# Side-chain swaps in a minibinder directed at a Streptomyces DUF4232 protein

A β-strand edge poses two chemical problems at once: its backbone needs hydrogen-bond partners in the proper register, and the side chains around it need compatible neighbors. On this DUF4232 domain-containing protein from Streptomyces, a 67-residue minibinder approaches such a site with two strands and a helix, pairing its second strand with the target's N-terminal strand.

Target sequence: MGDILITFTNTGSSCRMEGFPGVDLKTNYGTQSVDRNKQEVGIPFTLKAGKRATANIAYPINNTGGSGVRGTALVVTPPNETHHVTVPVSVSLPVSNTDEGKLEVTPVFQEH

Starting binder sequence: MRRHLRALGRMTEGTIELSDGTTLIVTLYVMEATPETLAAFDRAVRAGDLSDALARVYRRFRRAADR

The predicted pose of the binder on its target:
């Protein structure tokens, strides 16, 4: 099992955080959206300057012995925003289309 | 990032400017449940040096490892 921890650090004025970040995964086979785990419920909050908020992406580890599908970047859109940032990653995913092979992202939670 | 947490995974980052001009740093920390990362988590727990977010990751990894 793997996890990508997304941390948003606010370096400016306070901003509102509510719900899920938008996440796409760029791979060597194309770009795919990361599904939202709607069983988790986020509580809206204000992220003050200097504070952090986090979300997690659960992903399957490639145990097939082959190269798998290479995840090369995440396209991340903060909650309630339309702008995105593309951040490099390096993960190896199995070449499976089963439900067990899906990536899921959590809501954004306030870091204490 | 704390010293014993650097063994947990790989970190990358970018920045984004929000609609209101606020800037966020977006940090990705990629972790996988391996004997090495679980040992690093164990050390961080003993040192009292695990954030809430990392504690959630550790609990998930521990649950998967204990199956």
């Amino acid at each position: 099992m793997g996890d990508i921890l997304i941390t948003f650090t606010n370096t400016g004025s306070s901003c509102r955080m509510e719900g899920f970040p938008g996440v796409d995964l760029k791979t060597n086979y194309g770009t795919q959206s990361v599904d939202r785990n709607k069983q988790e419920v986020g509580i809206p909050f204000t992220l003050k300057a200097g504070k952090r908020a986090t979300a997690n992406i659960a992903y399957p580890i490639n145990n097939t012995g082959g190269s798998g599908v290479r995840g090369t970047a995440l396209v991340v859109t903060p909650p309630n925003e339309t702008h995105h940032v593309t951040v490099p990653v390096s993960v190896s995913l199995p070449v499976s289309n089963t439900d067990e092979g899906k990536l899921e992202v959590t809501p954004v939670f306030q870091e204490h | 990032m704390r010293r014993h947490l650097r063994a947990l995974g790989r970190m990358t980052e970018g920045t984004i400017e929000l609609s209101d001009g606020t800037t966020l740093i977006v940090t990705l920390y990629v972790m996988e449940a391996t004997p090495e990362t679980l040992a690093a988590f164990d050390r961080a727990v003993r040192a009292g040096d695990l954030s809430d977010a990392l504690a959630r990751v550790y609990r998930r990894f521990r649950r998967a490892a204990d199956r």

All structures and outcomes come from a predictive model and its scoring of the interface, without experimental confirmation. Each mutant is built on, and compared with, the incumbent, meaning the best design up to that point.

## 1. T27V, L28N, F61L

In the binder's second strand, Thr27 pairs with target Thr7, and Leu28 lies among target Ile4, Ile6, Leu74, Val87 and Val89. Phe61, in the third helix, covers target Met1, Gly2 and Asp3. Predicted affinity decreases, and the starting design stays. Val27 keeps the pairing, but Asn28 retains only target Ile4 and Leu61 only Gly2. Lost nonpolar contact is a plausible cause, although no single swap can be blamed.

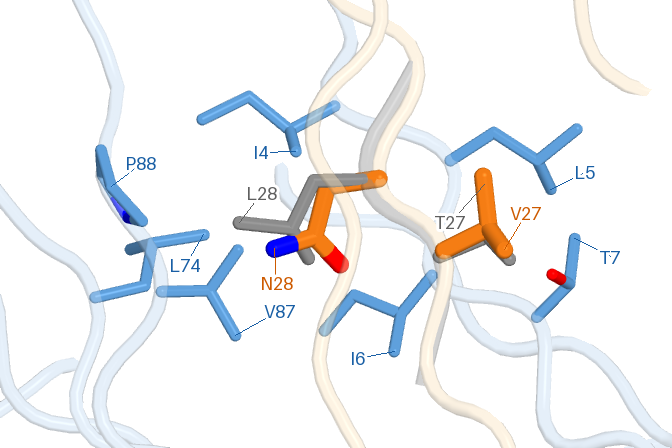
L28N and T27V near target Ile4, Ile6, Thr7, Leu74 and Val87, with old side chains gray, new ones orange and target residues blue. Only one of the repeated predictions is pictured each time, with dashes for its possible hydrogen bonds; the discussion ignores those that don't recur across predictions.

## 2. D52T

Asp52, in the binder's third helix, hydrogen-bonds to target His112. The mutant is about level by the score and is not kept. Thr52 finds no lasting partner, which suggests that this hydrogen bond contributes little.

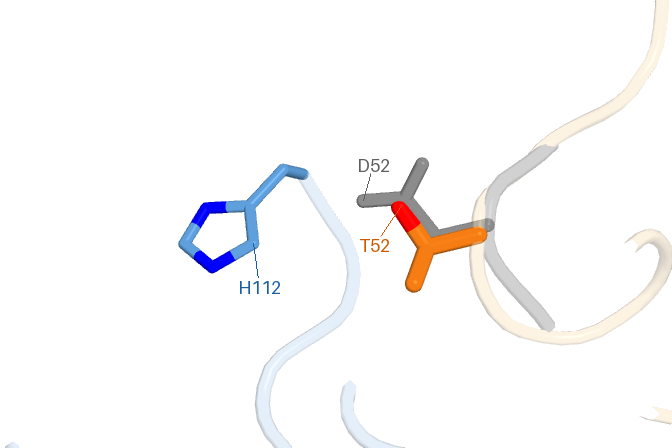
D52T beside target His112.

## 3. E13V

Glu13, in the binder's first strand, only grazes target Val87. Predicted affinity is essentially unchanged, so the incumbent stands. Val13 is just as marginal a neighbor, and trading the charge for a small nonpolar group appears to gain nothing.

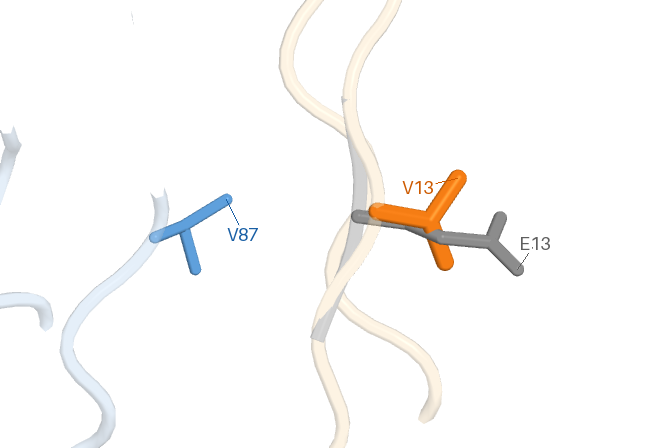
E13V beside target Val87.

## 4. L28I, A33L, S51T

Binder Leu28 occupies the nonpolar patch around target Ile6 and Leu74. In the binder's loops, Ala33 pairs with the backbone of target Met1, and Ser51 hydrogen-bonds to target Glu111. The combination is computed to be favorable, and all three swaps are carried forward.

Leu33 adds side-chain packing against target Met1, while Ile28 keeps the patch except for Ile4. Thr51 hardly reaches target Glu111, which now forms backbone hydrogen bonds with binder Asp52 and Ala53, despite the nearby negative charge of Asp52. Either these bonds or the covering of Met1 could underlie the gain.

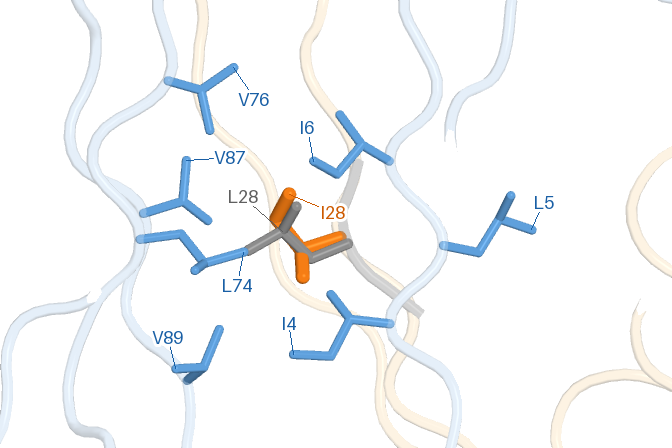
L28I among target Ile4, Ile6, Leu74, Val87 and Val89.

## 5. I28L, V45F

Binder Ile28 contacts target Ile6, Leu74, Val87 and Val89, whereas Val45, in the second helix, has no persistent target contact. The model finds binding about equally likely, and neither swap is retained. Leu28 regains target Ile4, Phe45 stays off the interface, and the backbone bonds with target Glu111 disappear. Leucine and isoleucine, alike in size and hydrophobicity, seem interchangeable here.

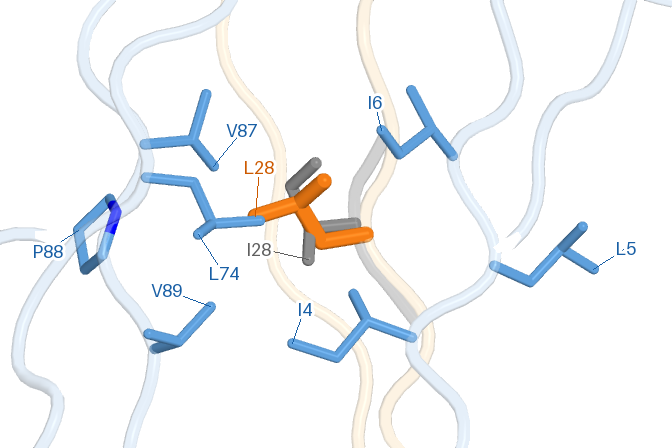
I28L among target Ile4, Ile6, Leu74, Val87 and Val89.

## 6. L24V, R60P

Leu24, in the binder's second strand, nestles against target Phe8, Asn10 and Pro78, and Arg60, in the third helix, rests on target Met1. This mutant is inferior by the score and is dropped. The shorter Val24 reaches only Phe8, Pro60 has no regular contact, and binder Glu32 loses target Tyr59. Both swaps could contribute, since valine fills less space and proline lacks the amide hydrogen that a helix uses.

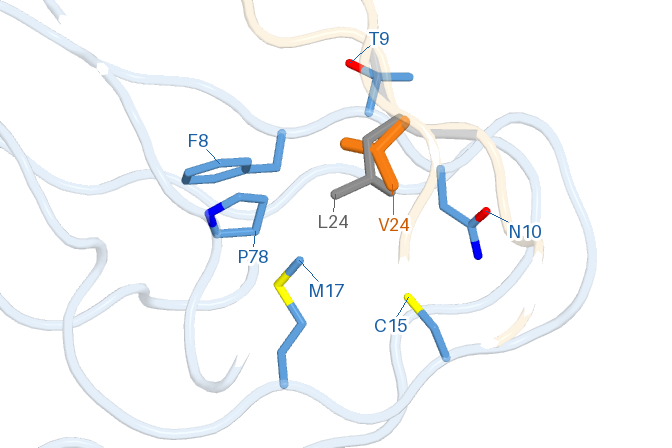
L24V near target Phe8, Asn10 and Pro78.

## 7. E13W, T23I

Binder Glu13 brushes target Val87, and Thr23, in the second strand, makes backbone hydrogen bonds with target Thr11. Predicted affinity increases, and the pair enters the incumbent. The contacts do not explain why: Trp13 still only skims Val87, Ile23 keeps the same bonds, and hydrogen bonds from binder Arg10 and Arg56 to the target are lost.

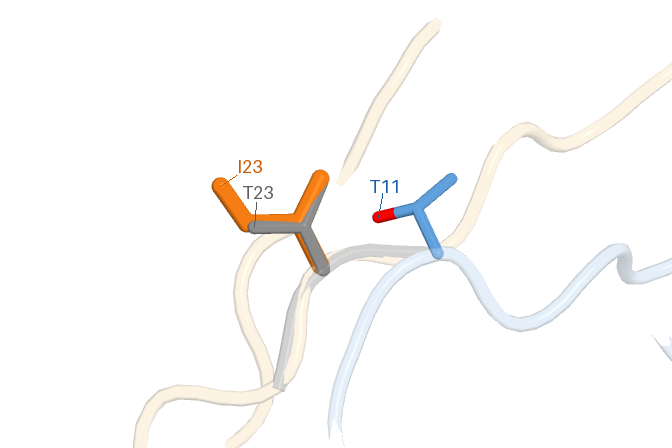
T23I beside target Thr11.

## 8. D20I

Asp20 sits in the loop between the binder's strands, in faint contact with target Cys15. By the model, the mutant is less likely to bind, so Asp20 stays. Ile20 has no settled partner, and neighboring Ser19 loses its hydrogen bonds to target Glu81. Aspartate suits tight turns better than isoleucine does, so it may help shape the loop that presents Ser19.

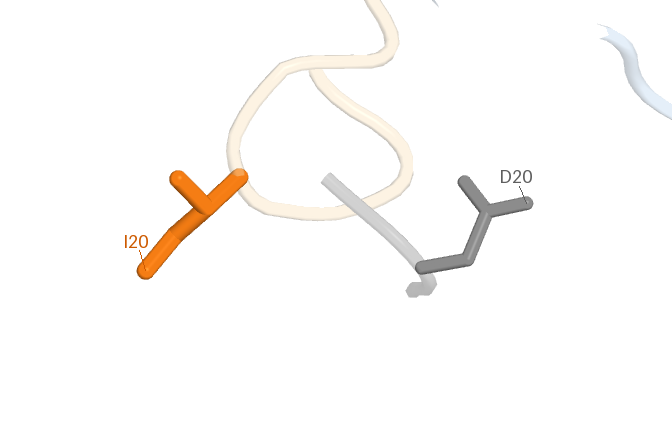
D20I, with the old binder overlaid on the new pose and no target residue near enough to draw.

## 9. I23Q

Binder Ile23 holds target Thr11 through backbone hydrogen bonds. The swap is computed to be neutral and is not adopted. Gln23 makes the same bonds, as expected if the main chain does the work at this position.

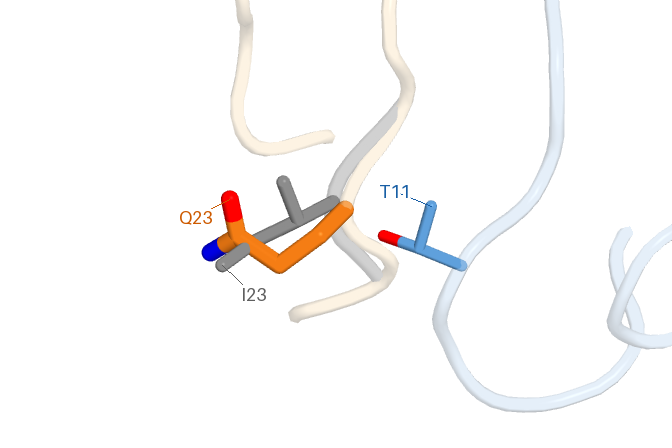
I23Q beside target Thr11.

## 10. Y29L

Tyr29, in the binder's second strand, pairs with the backbone of target Leu5. The mutant is superior by the score and becomes the incumbent. Leu29 preserves the pairing, and adjacent Val30 gains packing against target Ile4 and Val89, although contacts with target Val76, His83 and His112 lapse elsewhere. The smaller side chain may let this stretch of strand settle more closely.

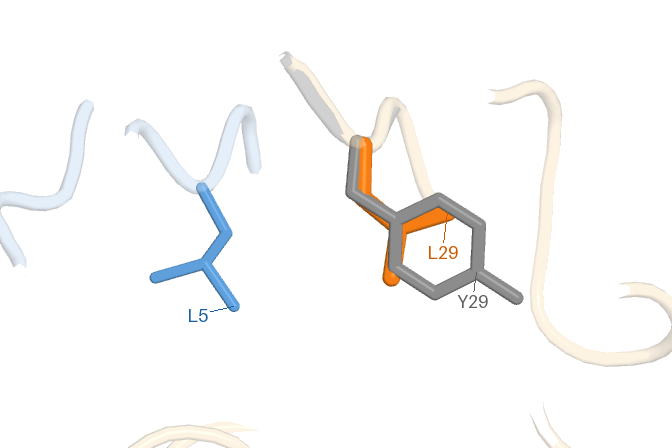
Y29L beside target Leu5.

## 11. I16V, I28N, T51D

Ile16, in the binder's first strand, lies on target Pro78, His84 and Val85. Binder Ile28 meets target Ile6, Leu74 and Val87, and Thr51 skirts target Glu111. Predicted affinity holds roughly steady, leaving the incumbent in place.

Val16 keeps its patch and adds target His83, Asn28 makes only glancing contacts, and Asp51 forms a salt bridge with target Arg52. Gains may offset losses, but a nonpolar residue at binder position 28 is evidently not indispensable in this combination.

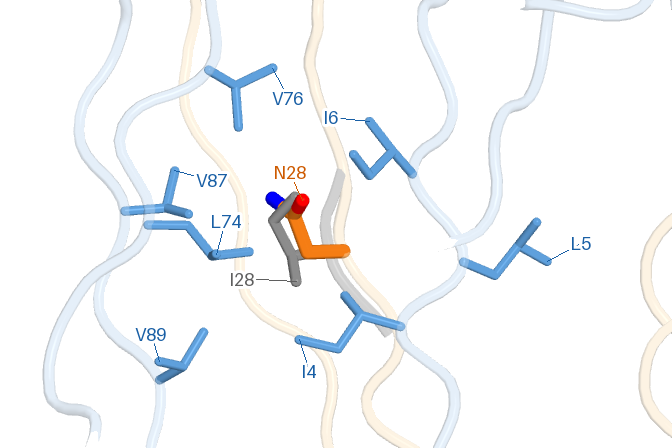
I28N among target Ile4, Ile6, Leu74, Val76 and Val87.

## 12. I16R, L24S, V30M

Binder Ile16 and Leu24 both touch target Pro78, with Leu24 also against Phe8 and Asn10. Farther along the second strand, Val30 contacts target Ile4, Tyr59, Val89 and Val91. Predicted affinity decreases sharply, and the mutant is discarded.

Arg16 leaves the target surface, Ser24 scarcely reaches it, and binder Leu18 loses target Cys15 and Glu81. Met30 keeps all its neighbors except Tyr59. The likeliest cause is the arrival of polar groups at the nonpolar patch around Pro78, though the swaps are not tested separately.

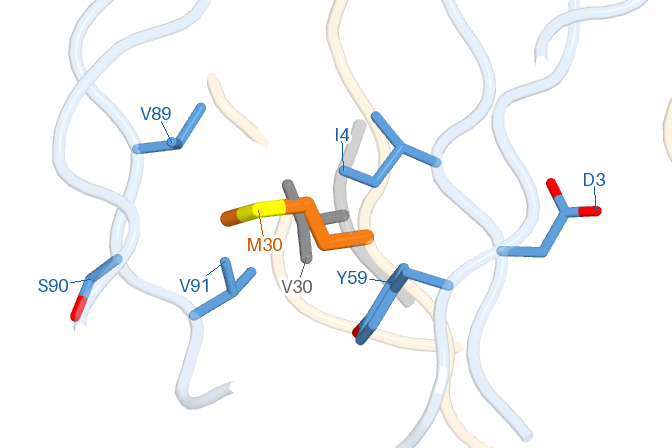
V30M near target Ile4, Tyr59, Val89 and Val91.

## 13. I23T

Binder Ile23, paired with target Thr11, reverts to its starting identity. The score hardly distinguishes the two designs, and Ile23 remains. Thr23 keeps the backbone bonds. This points to Trp13 as the likelier source of the gain in mutant 7, although the background now also includes Leu29.

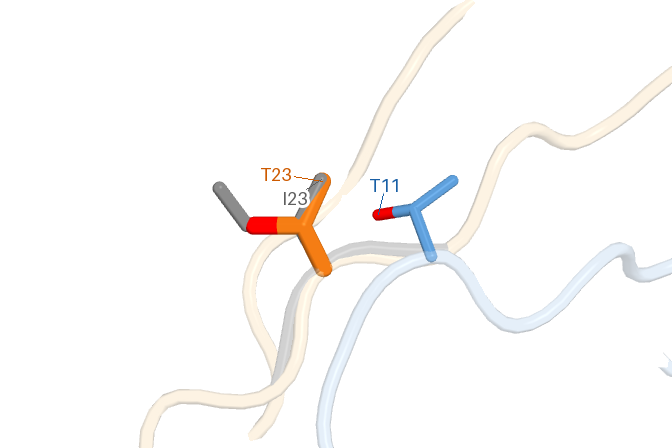
I23T beside target Thr11.

## 14. G14Y, D20E, I23Y

Gly14, in the binder's first strand, lightly touches target Val85 and Val87. Binder Asp20 grazes target Cys15, and Ile23 bonds to target Thr11. The set is computed to be strongly unfavorable and is not kept.

Tyr14 packs against target Val85, Val87 and Pro88, Glu20 has no stable partner, and Tyr23 keeps the strand pairing but loses another bond to Thr11. Hydrogen bonds from binder Thr12 to target Pro88 and from binder Ser19 to target Glu81 vanish. Added bulk at position 14, an altered turn, or both may displace the first strand and loop.

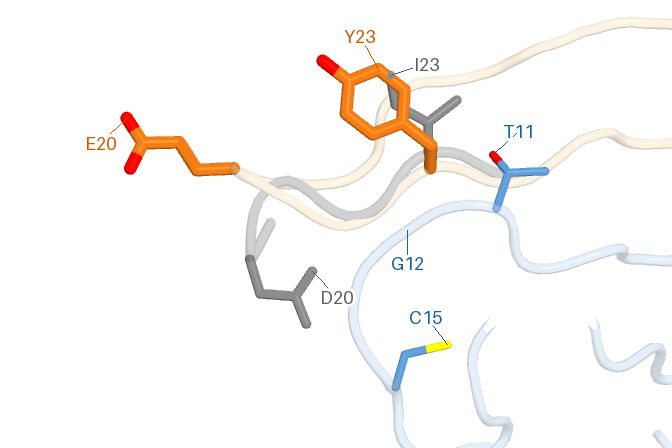
I23Y and D20E near target Thr11, Gly12 and Cys15.

## 15. M31V, V57T

Met31, in the binder's second strand, pairs with target Asp3 and leans on target Leu5. Val57, in the third helix, also touches Asp3. Binding becomes less likely by the model, and the incumbent is unchanged. Val31 keeps the pairing but loses Leu5, and binder Val30 loses target Ile4 and Val89. Thr57 adds a hydrogen bond to Asp3, which apparently does not make up for the lost packing.

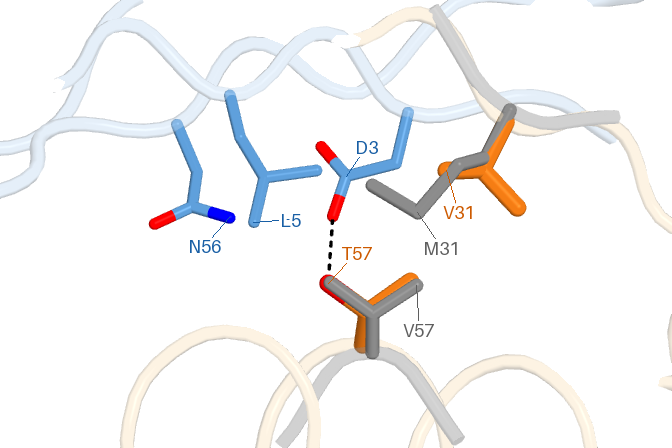
M31V and V57T near target Asp3, Leu5 and Asn56.

## 16. L33Y

Binder Leu33 engages target Met1 through both backbone and side chain. Predicted affinity decreases, so leucine is retained. Tyr33 makes both kinds of contact, while binder Val30 loses target Ile4. The larger ring may fit the end of the strand less well, but the contacts offer no clear explanation.

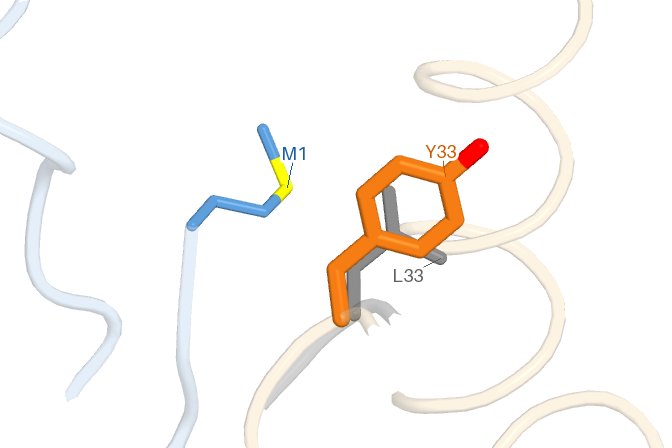
L33Y beside target Met1.

## 17. I23K

Binder Ile23 lies opposite target Thr11, joined to it through the backbone. The computed effect is negligible, and the swap is not carried forward. Lys23 preserves the bonds, suggesting that this position accepts a positive charge as readily as a polar or aliphatic group.

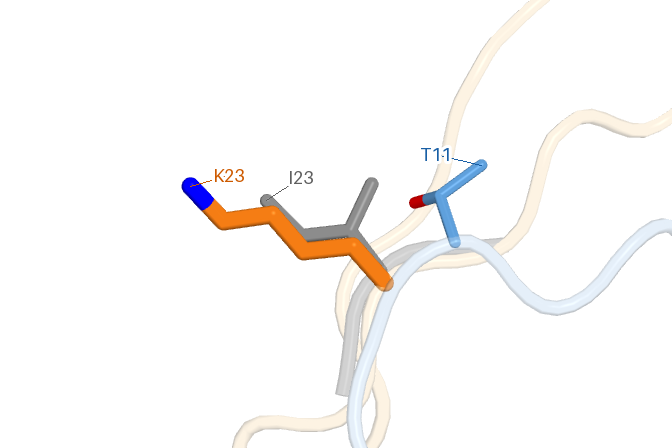
I23K beside target Thr11.

## 18. V30N

Binder Val30 sits among target Ile4, Tyr59, Val89 and Val91. Predicted affinity stays about the same, and the incumbent remains. Asn30 keeps Ile4 and hydrogen-bonds to Tyr59 and the backbone of target Ser90, while binder Glu32 loses Tyr59 and Met31 loses target Leu5. The new polar bonds plausibly compensate for the reduced packing.

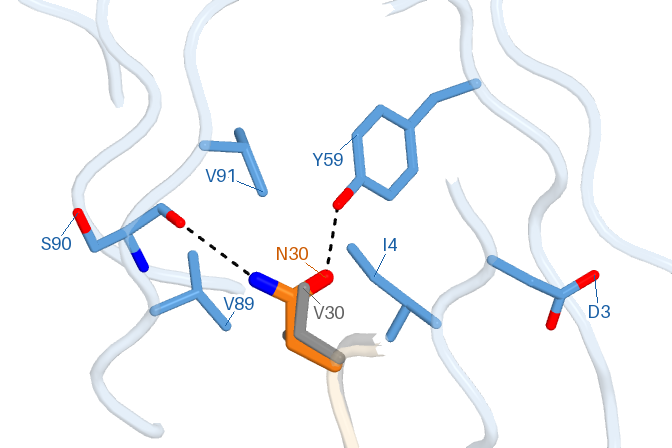
V30N near target Ile4, Tyr59, Val89, Ser90 and Val91.

## The final design and what the target asks of a binder

The best design overall is mutant 10, which carries E13W, T23I, L28I, Y29L, A33L and S51T. It is far superior to the start by the score, and its interface is predicted with confidence.

Final binder sequence: MRRHLRALGRMTWGTIELSDGTILIVTILVMELTPETLAAFDRAVRAGDLTDALARVYRRFRRAADR

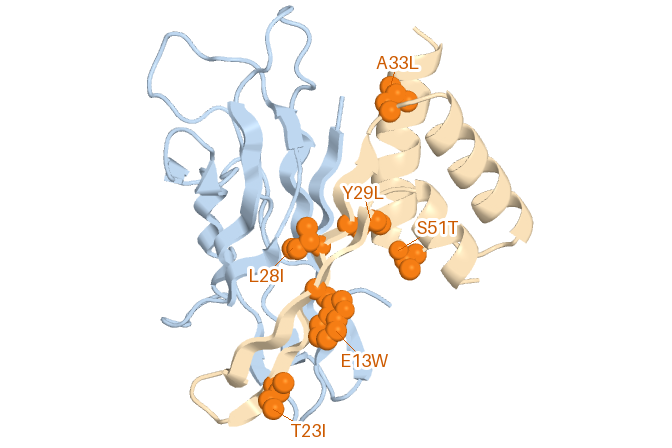
The whole final complex, with the target pale blue, the binder pale orange and side chains that differ from the start as orange spheres.

The predictions favor a binder whose residues 23 to 33 pair, at alternating positions, with the target backbone from Thr11 to Met1. Beside this pairing, they favor aliphatic side chains around target Phe8 and Pro78: leucine at binder position 24, and isoleucine or perhaps valine at 16. Leucine and isoleucine both suit position 28, where asparagine gives mixed results in combinations. Position 30 takes valine, or an asparagine that finds hydrogen-bond partners.

Toward the target's N-terminus, the model prefers leucine to tyrosine at binder positions 29 and 33, and grouped swaps tentatively support keeping Met31, Val57 and Phe61. Elsewhere on the binder, Trp13 appears helpful for reasons that remain unclear. Position 23 accepts threonine, isoleucine, glutamine or lysine, and Asp52 is replaceable.

The predictions argue against replacing binder Asp20 in the turn, even though it hardly contacts the target. With less certainty, because these swaps come in groups, they also disfavor arginine at 16, a shorter or polar residue at 24, a bulky ring at 14 and proline in the third helix.